Engineer: The target is a heme-binding protein from Actinomycetes: MTALSQALAIVEHVRTSAEESGLRVSCSVVDAQGHEIVTMRMDRATWFTPGIARVKAQTAAALKRDTSALGALREAFPDLLDQVGEQLSFTPTTLSGGVIHASGVAVGVSGAHPDQDVSLAKGAIAHVLDG

The starting nanobody, numbered sequentially, is: QVQLVQSGGGLVQAGGSLRLSCAASVRLSSLLNIGWYRQAPGKQRELVADIAIGVGTRYADSGKGRFTISRDNAKNTVYLQMNRLKPEDTAVYYCHALYLSGGLEEAWGQGTQVTVSS

Computed backbone of the complex, before any changes:
Amino acid sequence: MTALSQALAIVEHVRTSAEESGLRVSCSVVDAQGHEIVTMRMDRATWFTPGIARVKAQTAAALKRDTSALGALREAFPDLLDQVGEQLSFTPTTLSGGVIHASGVAVGVSGAHPDQDVSLAKGAIAHVLDG
Amino acid sequence: QVQLVQSGGGLVQAGGSLRLSCAASVRLSSLLNIGWYRQAPGKQRELVADIAIGVGTRYADSGKGRFTISRDNAKNTVYLQMNRLKPEDTAVYYCHALYLSGGLEEAWGQGTQVTVSS
Repeated sequence: MTALSQALAIVEHVRTSAEESGLRVSCSVVDAQGHEIVTMRMDRATWFTPGIARVKAQTAAALKRDTSALGALREAFPDLLDQVGEQLSFTPTTLSGGVIHASGVAVGVSGAHPDQDVSLAKGAIAHVLDG
Repeated sequence: QVQLVQSGGGLVQAGGSLRLSCAASVRLSSLLNIGWYRQAPGKQRELVADIAIGVGTRYADSGKGRFTISRDNAKNTVYLQMNRLKPEDTAVYYCHALYLSGGLEEAWGQGTQVTVSS
């Protein structure tokens, strides 16, 4: 399966799972080098959710950690987000919903509660990358 | 520039154990992440285990329960203890660190071959 085919399968799994739960989200997938592969916005997902999903995926890829874990990392390194943000073309986030796989593929989801965003990302990663 | 110098590795029979070492040129507390990746022939490089100060350890499923990452802060060194080795663990193992130095930077060790014979 190619990197694009994997990413398309990931966003489709997020889309169908979100619809089953009555959620409207956006999902972004980046490769192990941090390159964006695909960003998907469900119909009626709020306009800012694709950008947030992208930033979550890119942050997880750059820092090699789920975004839910970055609060503690920022406490240890108070200048982390400012320095990384000046280096990168986006402002990194500590918002939950960016999830990284052992392969380095990262998935960002935005538009639901933080726990739901994470569950959608992890579910798609497990189905497509671990299945 | 952070330098990572690896040692350990080699040939071992299935069921055996190895310990890999990685010495950093800086204090480990100054690194965002430090840990181990591996790459088998014809496969993509993948995470094995890492440590982030203040966050904790993370293990990939492939070695969970068999591999342990640890550190010695006084020696600026991290270790990967690999027990109950399988032929599937055969790969080149790389130490990796993520750190800040005028921006986000990465360092990679030179690589250590681990070969597990059946």

Analyst: All structures and effects on binding here are computed predictions, not laboratory measurements.

Engineer: What does R58N/L100I do? The binder's Arg58, in CDR2, hydrogen-bonds to the target's Lys64 backbone and lies against Arg65 despite their shared charge. Leu100, in CDR3, contacts target Leu80 and Gln83.

Analyst: The pair is disfavored by the calculation, and no reliable pose emerges. Losing the hydrogen bond or reshaping the leucine could be responsible.

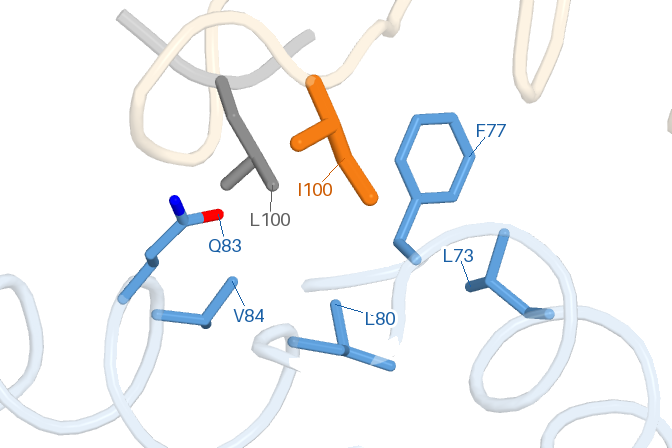
L100I near target Leu80, Gln83 and Val84, with the old side chain gray, the new one orange and target residues blue. Only one of the repeated predictions is pictured each time, with dashes for its possible hydrogen bonds; the discussion ignores those that don't recur across predictions.

Engineer: And R58I alone, replacing that same arginine?

Analyst: The modelled interaction gets much weaker, with no dependable placement. A branched, nonpolar side chain may sit poorly beside the target's charged Lys64 and Arg65.

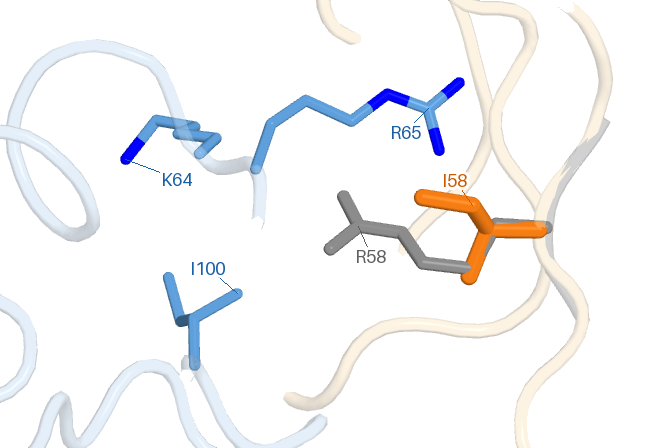
R58I, overlaid on the parent's pose, beside target Lys64 and Arg65.

Engineer: What about R58Y/G103E? Besides Arg58, this replaces CDR3's Gly103, which grazes target Gln83 and Gln87.

Analyst: It is far inferior by the score, and its pose is uncertain. The bulky ring or the added acid could be at fault. The starting design remains the parent.

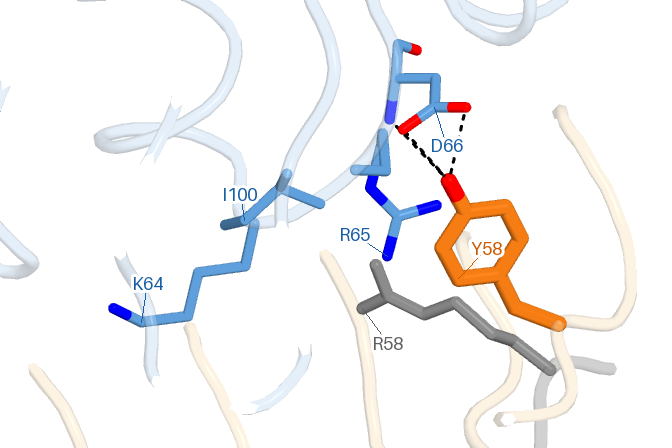
R58Y near target Lys64, Arg65 and Asp66.

Engineer: How does A52M/G103R fare? Ala52 in CDR2 only brushes target Arg65 and Leu73, and Gly103 has those faint glutamine contacts.

Analyst: The modelled interface improves, making this the parent. Met52 packs against target Leu63 and Arg65, and Arg103 against Gln87. Binder Gly102 gains a backbone hydrogen bond to Gln87, while Leu104 loses its own and its Leu63 contact, and Leu32 leaves target Phe77. The longer side chains plausibly fill unused space, though neither can take sole credit.

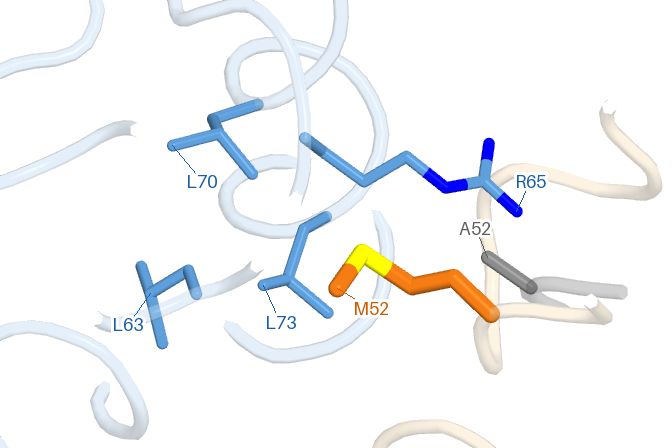
A52M among target Leu63, Arg65, Leu70 and Leu73.

Engineer: Take M52E/L98Y. Met52 rests on target Leu63 and Arg65, and CDR3's Leu98 also touches Leu63.

Analyst: The calculation strongly disfavors it and finds no trustworthy pose. Glutamate might pay to bury its charge among leucines, even with Arg65 nearby, or tyrosine might crowd Leu63.

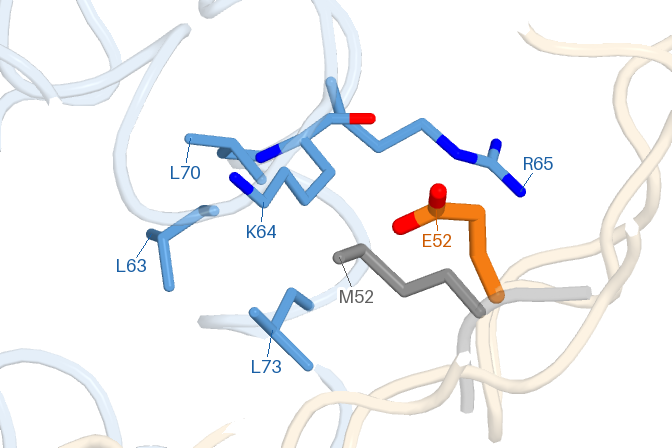
M52E, overlaid on the parent's pose, near target Leu63, Arg65, Leu70 and Leu73.

Engineer: What happens with G56L? Gly56 in CDR2 hydrogen-bonds through its backbone to target Arg65.

Analyst: The modelled interface deteriorates sharply, leaving the placement unresolved. Glycine permits close approach and unusual backbone angles, and leucine may prevent either.

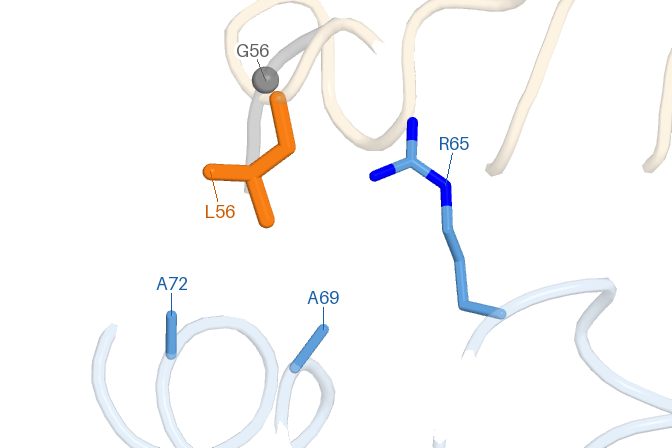
G56L, overlaid on the parent's pose, near target Arg65, Ala69 and Ala72.

Engineer: And R58N by itself? The arginine being replaced is the one that bonds to the target's Lys64 backbone and adjoins Arg65.

Analyst: This candidate is superior by the score and becomes the parent. Asn58 keeps the packing on Arg65 without the hydrogen bond. A small, neutral, polar side chain probably relieves repulsion between the arginines. The earlier R58N/L100I result could reflect Ile100, but that parent also lacked Met52 and Arg103.

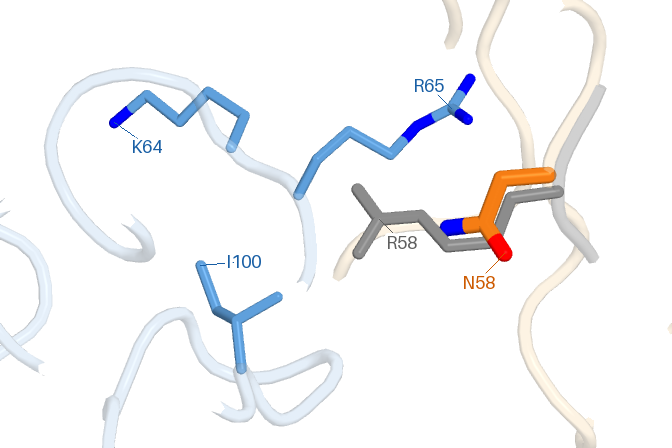
R58N beside target Lys64 and Arg65.

Engineer: What does G56Y do at the glycine whose backbone bonds to target Arg65?

Analyst: The modelled interaction is far weaker, and no pose is credible. As with leucine, the likely trouble is a large side chain where the loop needs room.

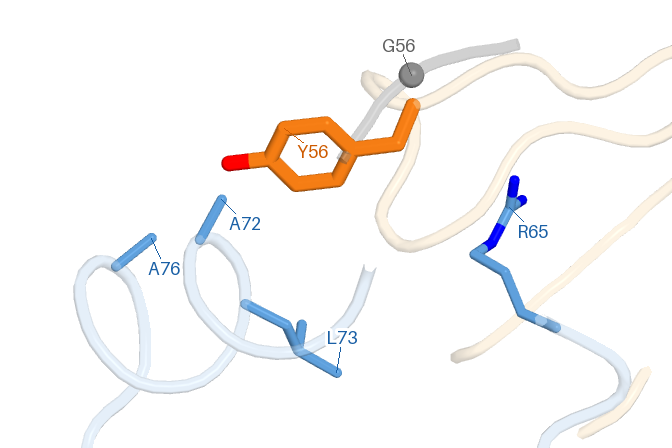
G56Y near target Arg65, Ala72, Leu73 and Ala76.

Engineer: How about M52W? Met52 now touches target Leu63, Arg65 and Leu70.

Analyst: It is heavily disfavored by the calculation, which cannot place the binder reliably. Tryptophan is hydrophobic too, but its rigid rings may not fit where methionine can bend.

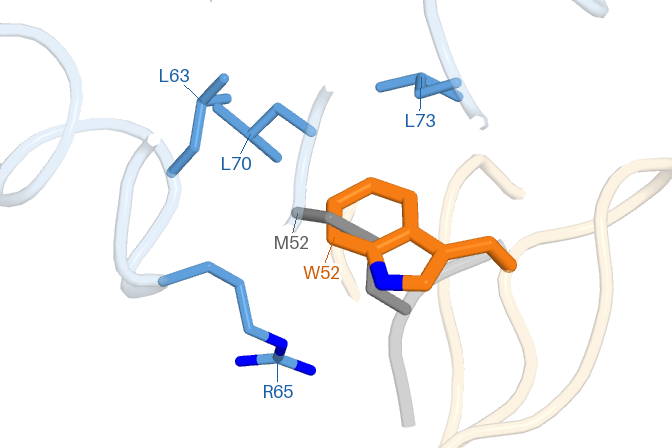
M52W among target Leu63, Arg65, Leu70 and Leu73.

Engineer: And M52I, at the same methionine?

Analyst: By the score it is much inferior. The binder adopts a different pose, with Ile52 against target Lys64 and Ala102. Shorter and branched near the backbone, isoleucine probably cannot reproduce methionine's reach, so shape seems to matter alongside hydrophobicity.

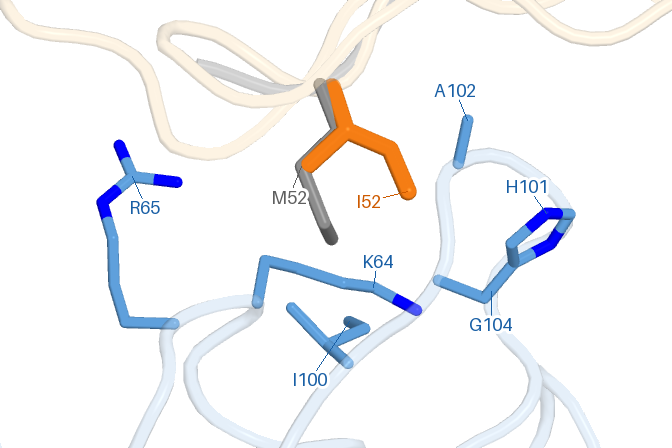
M52I near target Lys64, Arg65 and Ala102, with the parent overlaid on the variant's pose.

Engineer: What follows from L32V? Leu32 in CDR1 packs against target Leu80.

Analyst: The modelled interaction gets weaker. Val32 still meets Leu80, and binder Met52, His96 and Leu100 gain contacts with target Leu73, Lys64 and Gln83, respectively. Those contacts do not explain the decline, though valine may fit less snugly.

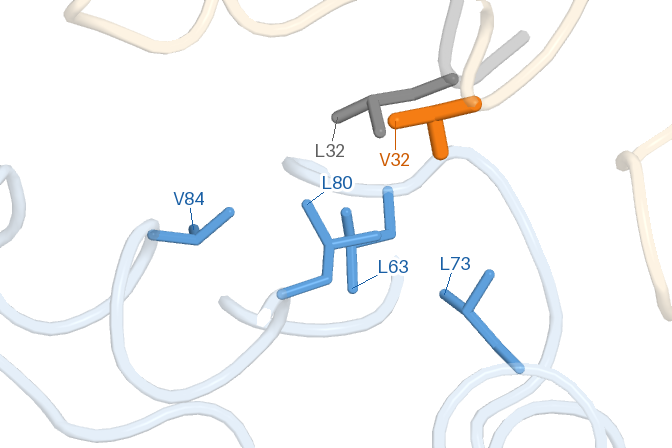
L32V near target Leu63, Leu73, Leu80 and Val84.

Engineer: Consider G102Y. Gly102 in CDR3 makes a backbone hydrogen bond to target Gln87.

Analyst: The score is essentially unchanged, so the parent stays. Tyr102 keeps the bond, and binder Leu104 gains packing on target Ala62 and Val84. This position seems to work through its backbone and has room for a side chain.

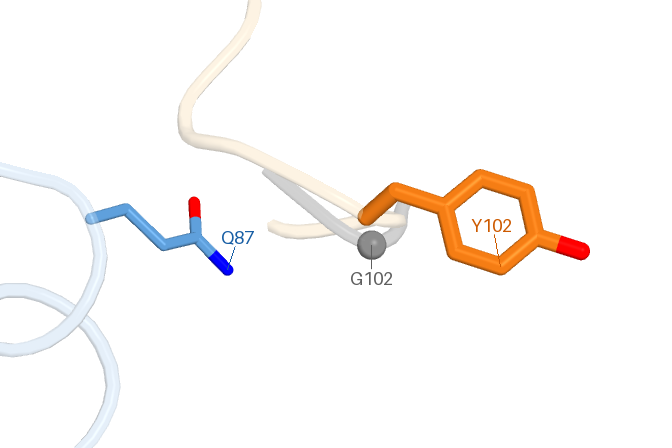
G102Y beside target Gln87.

Engineer: What about N33D? Asn33 in CDR1 lightly touches target Leu63, Lys64 and Arg65.

Analyst: The modelled interface deteriorates greatly. Asp33 retains only a faint contact with Arg65 and forms no salt bridge. Such small contact changes hardly explain the drop, but sheltering an unpaired charge from water could be costly.

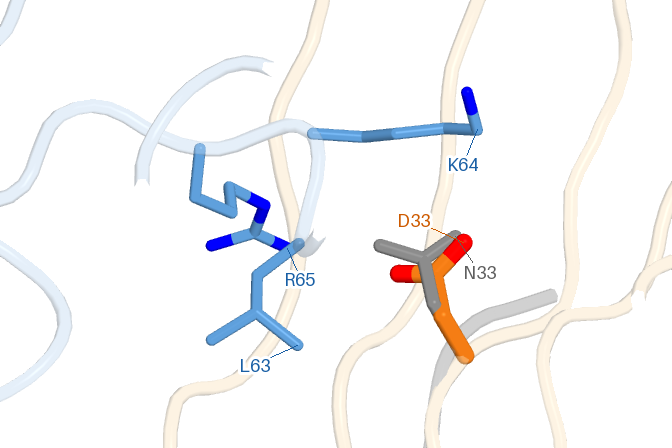
N33D near target Leu63, Lys64 and Arg65.

Engineer: How does G54A/G102K compare? Gly54 in CDR2 skims target Ala72, Ala76 and Phe77, and Gly102 has its backbone bond to Gln87.

Analyst: The calculation favors it, and it becomes the parent. Ala54 adds a light touch on target Leu73, while Lys102 preserves the Gln87 bond. Replacing glycines may steady the loops, or the methyl may suit the nonpolar helix surface, but the contributions cannot be separated.

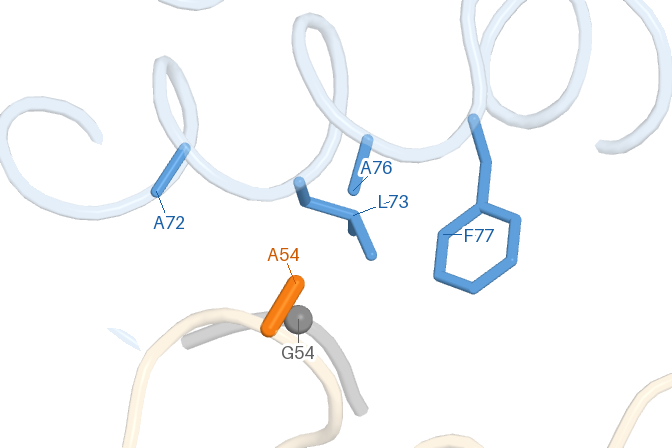
G54A near target Ala72, Leu73, Ala76 and Phe77.

Engineer: And L32I/K102G? Leu32 lies on target Leu80, and Lys102's backbone bonds to Gln87.

Analyst: This candidate is inferior by the score, although both contacts persist. Binder Ala54 packs more closely on target Leu73 and Phe77, but Met52 loses Leu63, Ile53 loses Phe77 and Leu100 loses Val84. Branching near the backbone at position 32 may disturb the packing, consistent with valine, though the restored glycine could also matter.

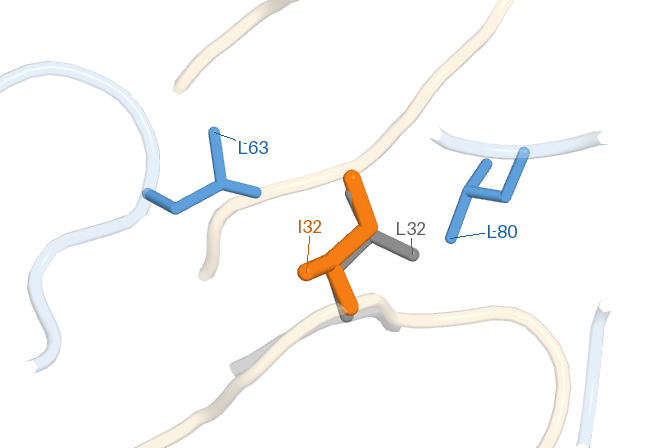
L32I near target Leu63 and Leu80.

Engineer: Which design comes out best overall?

Analyst: The one carrying A52M/G54A/R58N/G102K/G103R. It is far superior to the start by the score, and its interface is predicted with confidence: QVQLVQSGGGLVQAGGSLRLSCAASVRLSSLLNIGWYRQAPGKQRELVADIMIAVGTNYADSGKGRFTISRDNAKNTVYLQMNRLKPEDTAVYYCHALYLSKRLEEAWGQGTQVTVSS

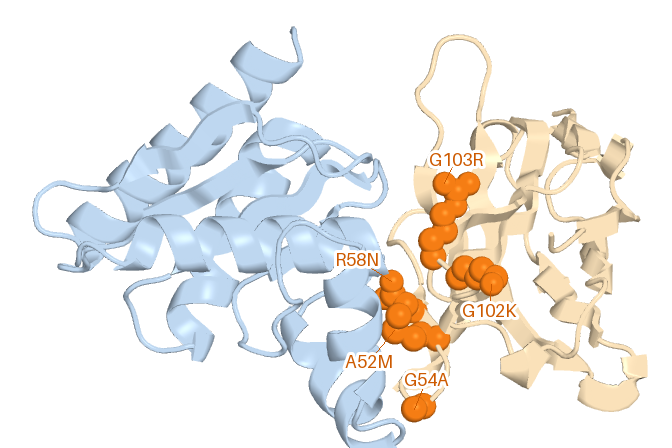
The final complex, with the target pale blue, the binder pale orange and side chains that differ from the start as orange spheres.

Engineer: What does this target want from a binder?

Analyst: The predictions favor nonpolar side chains of the right shape against its helices. Binder position 52 prefers flexible methionine, reaching target Leu63, Arg65, Leu70 and Leu73, and position 32 prefers leucine against Leu80. Binder Ile53, Leu98 and Leu100 cover target Phe77, Leu63 and Val84, respectively.

Around target Arg65, they favor glycine at binder position 56 and, in the improved background, small, neutral asparagine at 58. The best design also retains salt bridges from binder Asp50 to Arg65 and Glu106 to Lys64, plus a backbone hydrogen bond from Leu47 to target Ala102, all untested by substitution. Target Gln87 bonds to the backbone of binder residues 102 and 104, with side-chain latitude at 102. Ala54, Lys102 and Arg103 are supported only as parts of pairs.

The predictions argue against bulk at binder position 56, tryptophan or isoleucine at 52, isoleucine at 58, valine at 32 and aspartate at 33, even with positive target residues nearby.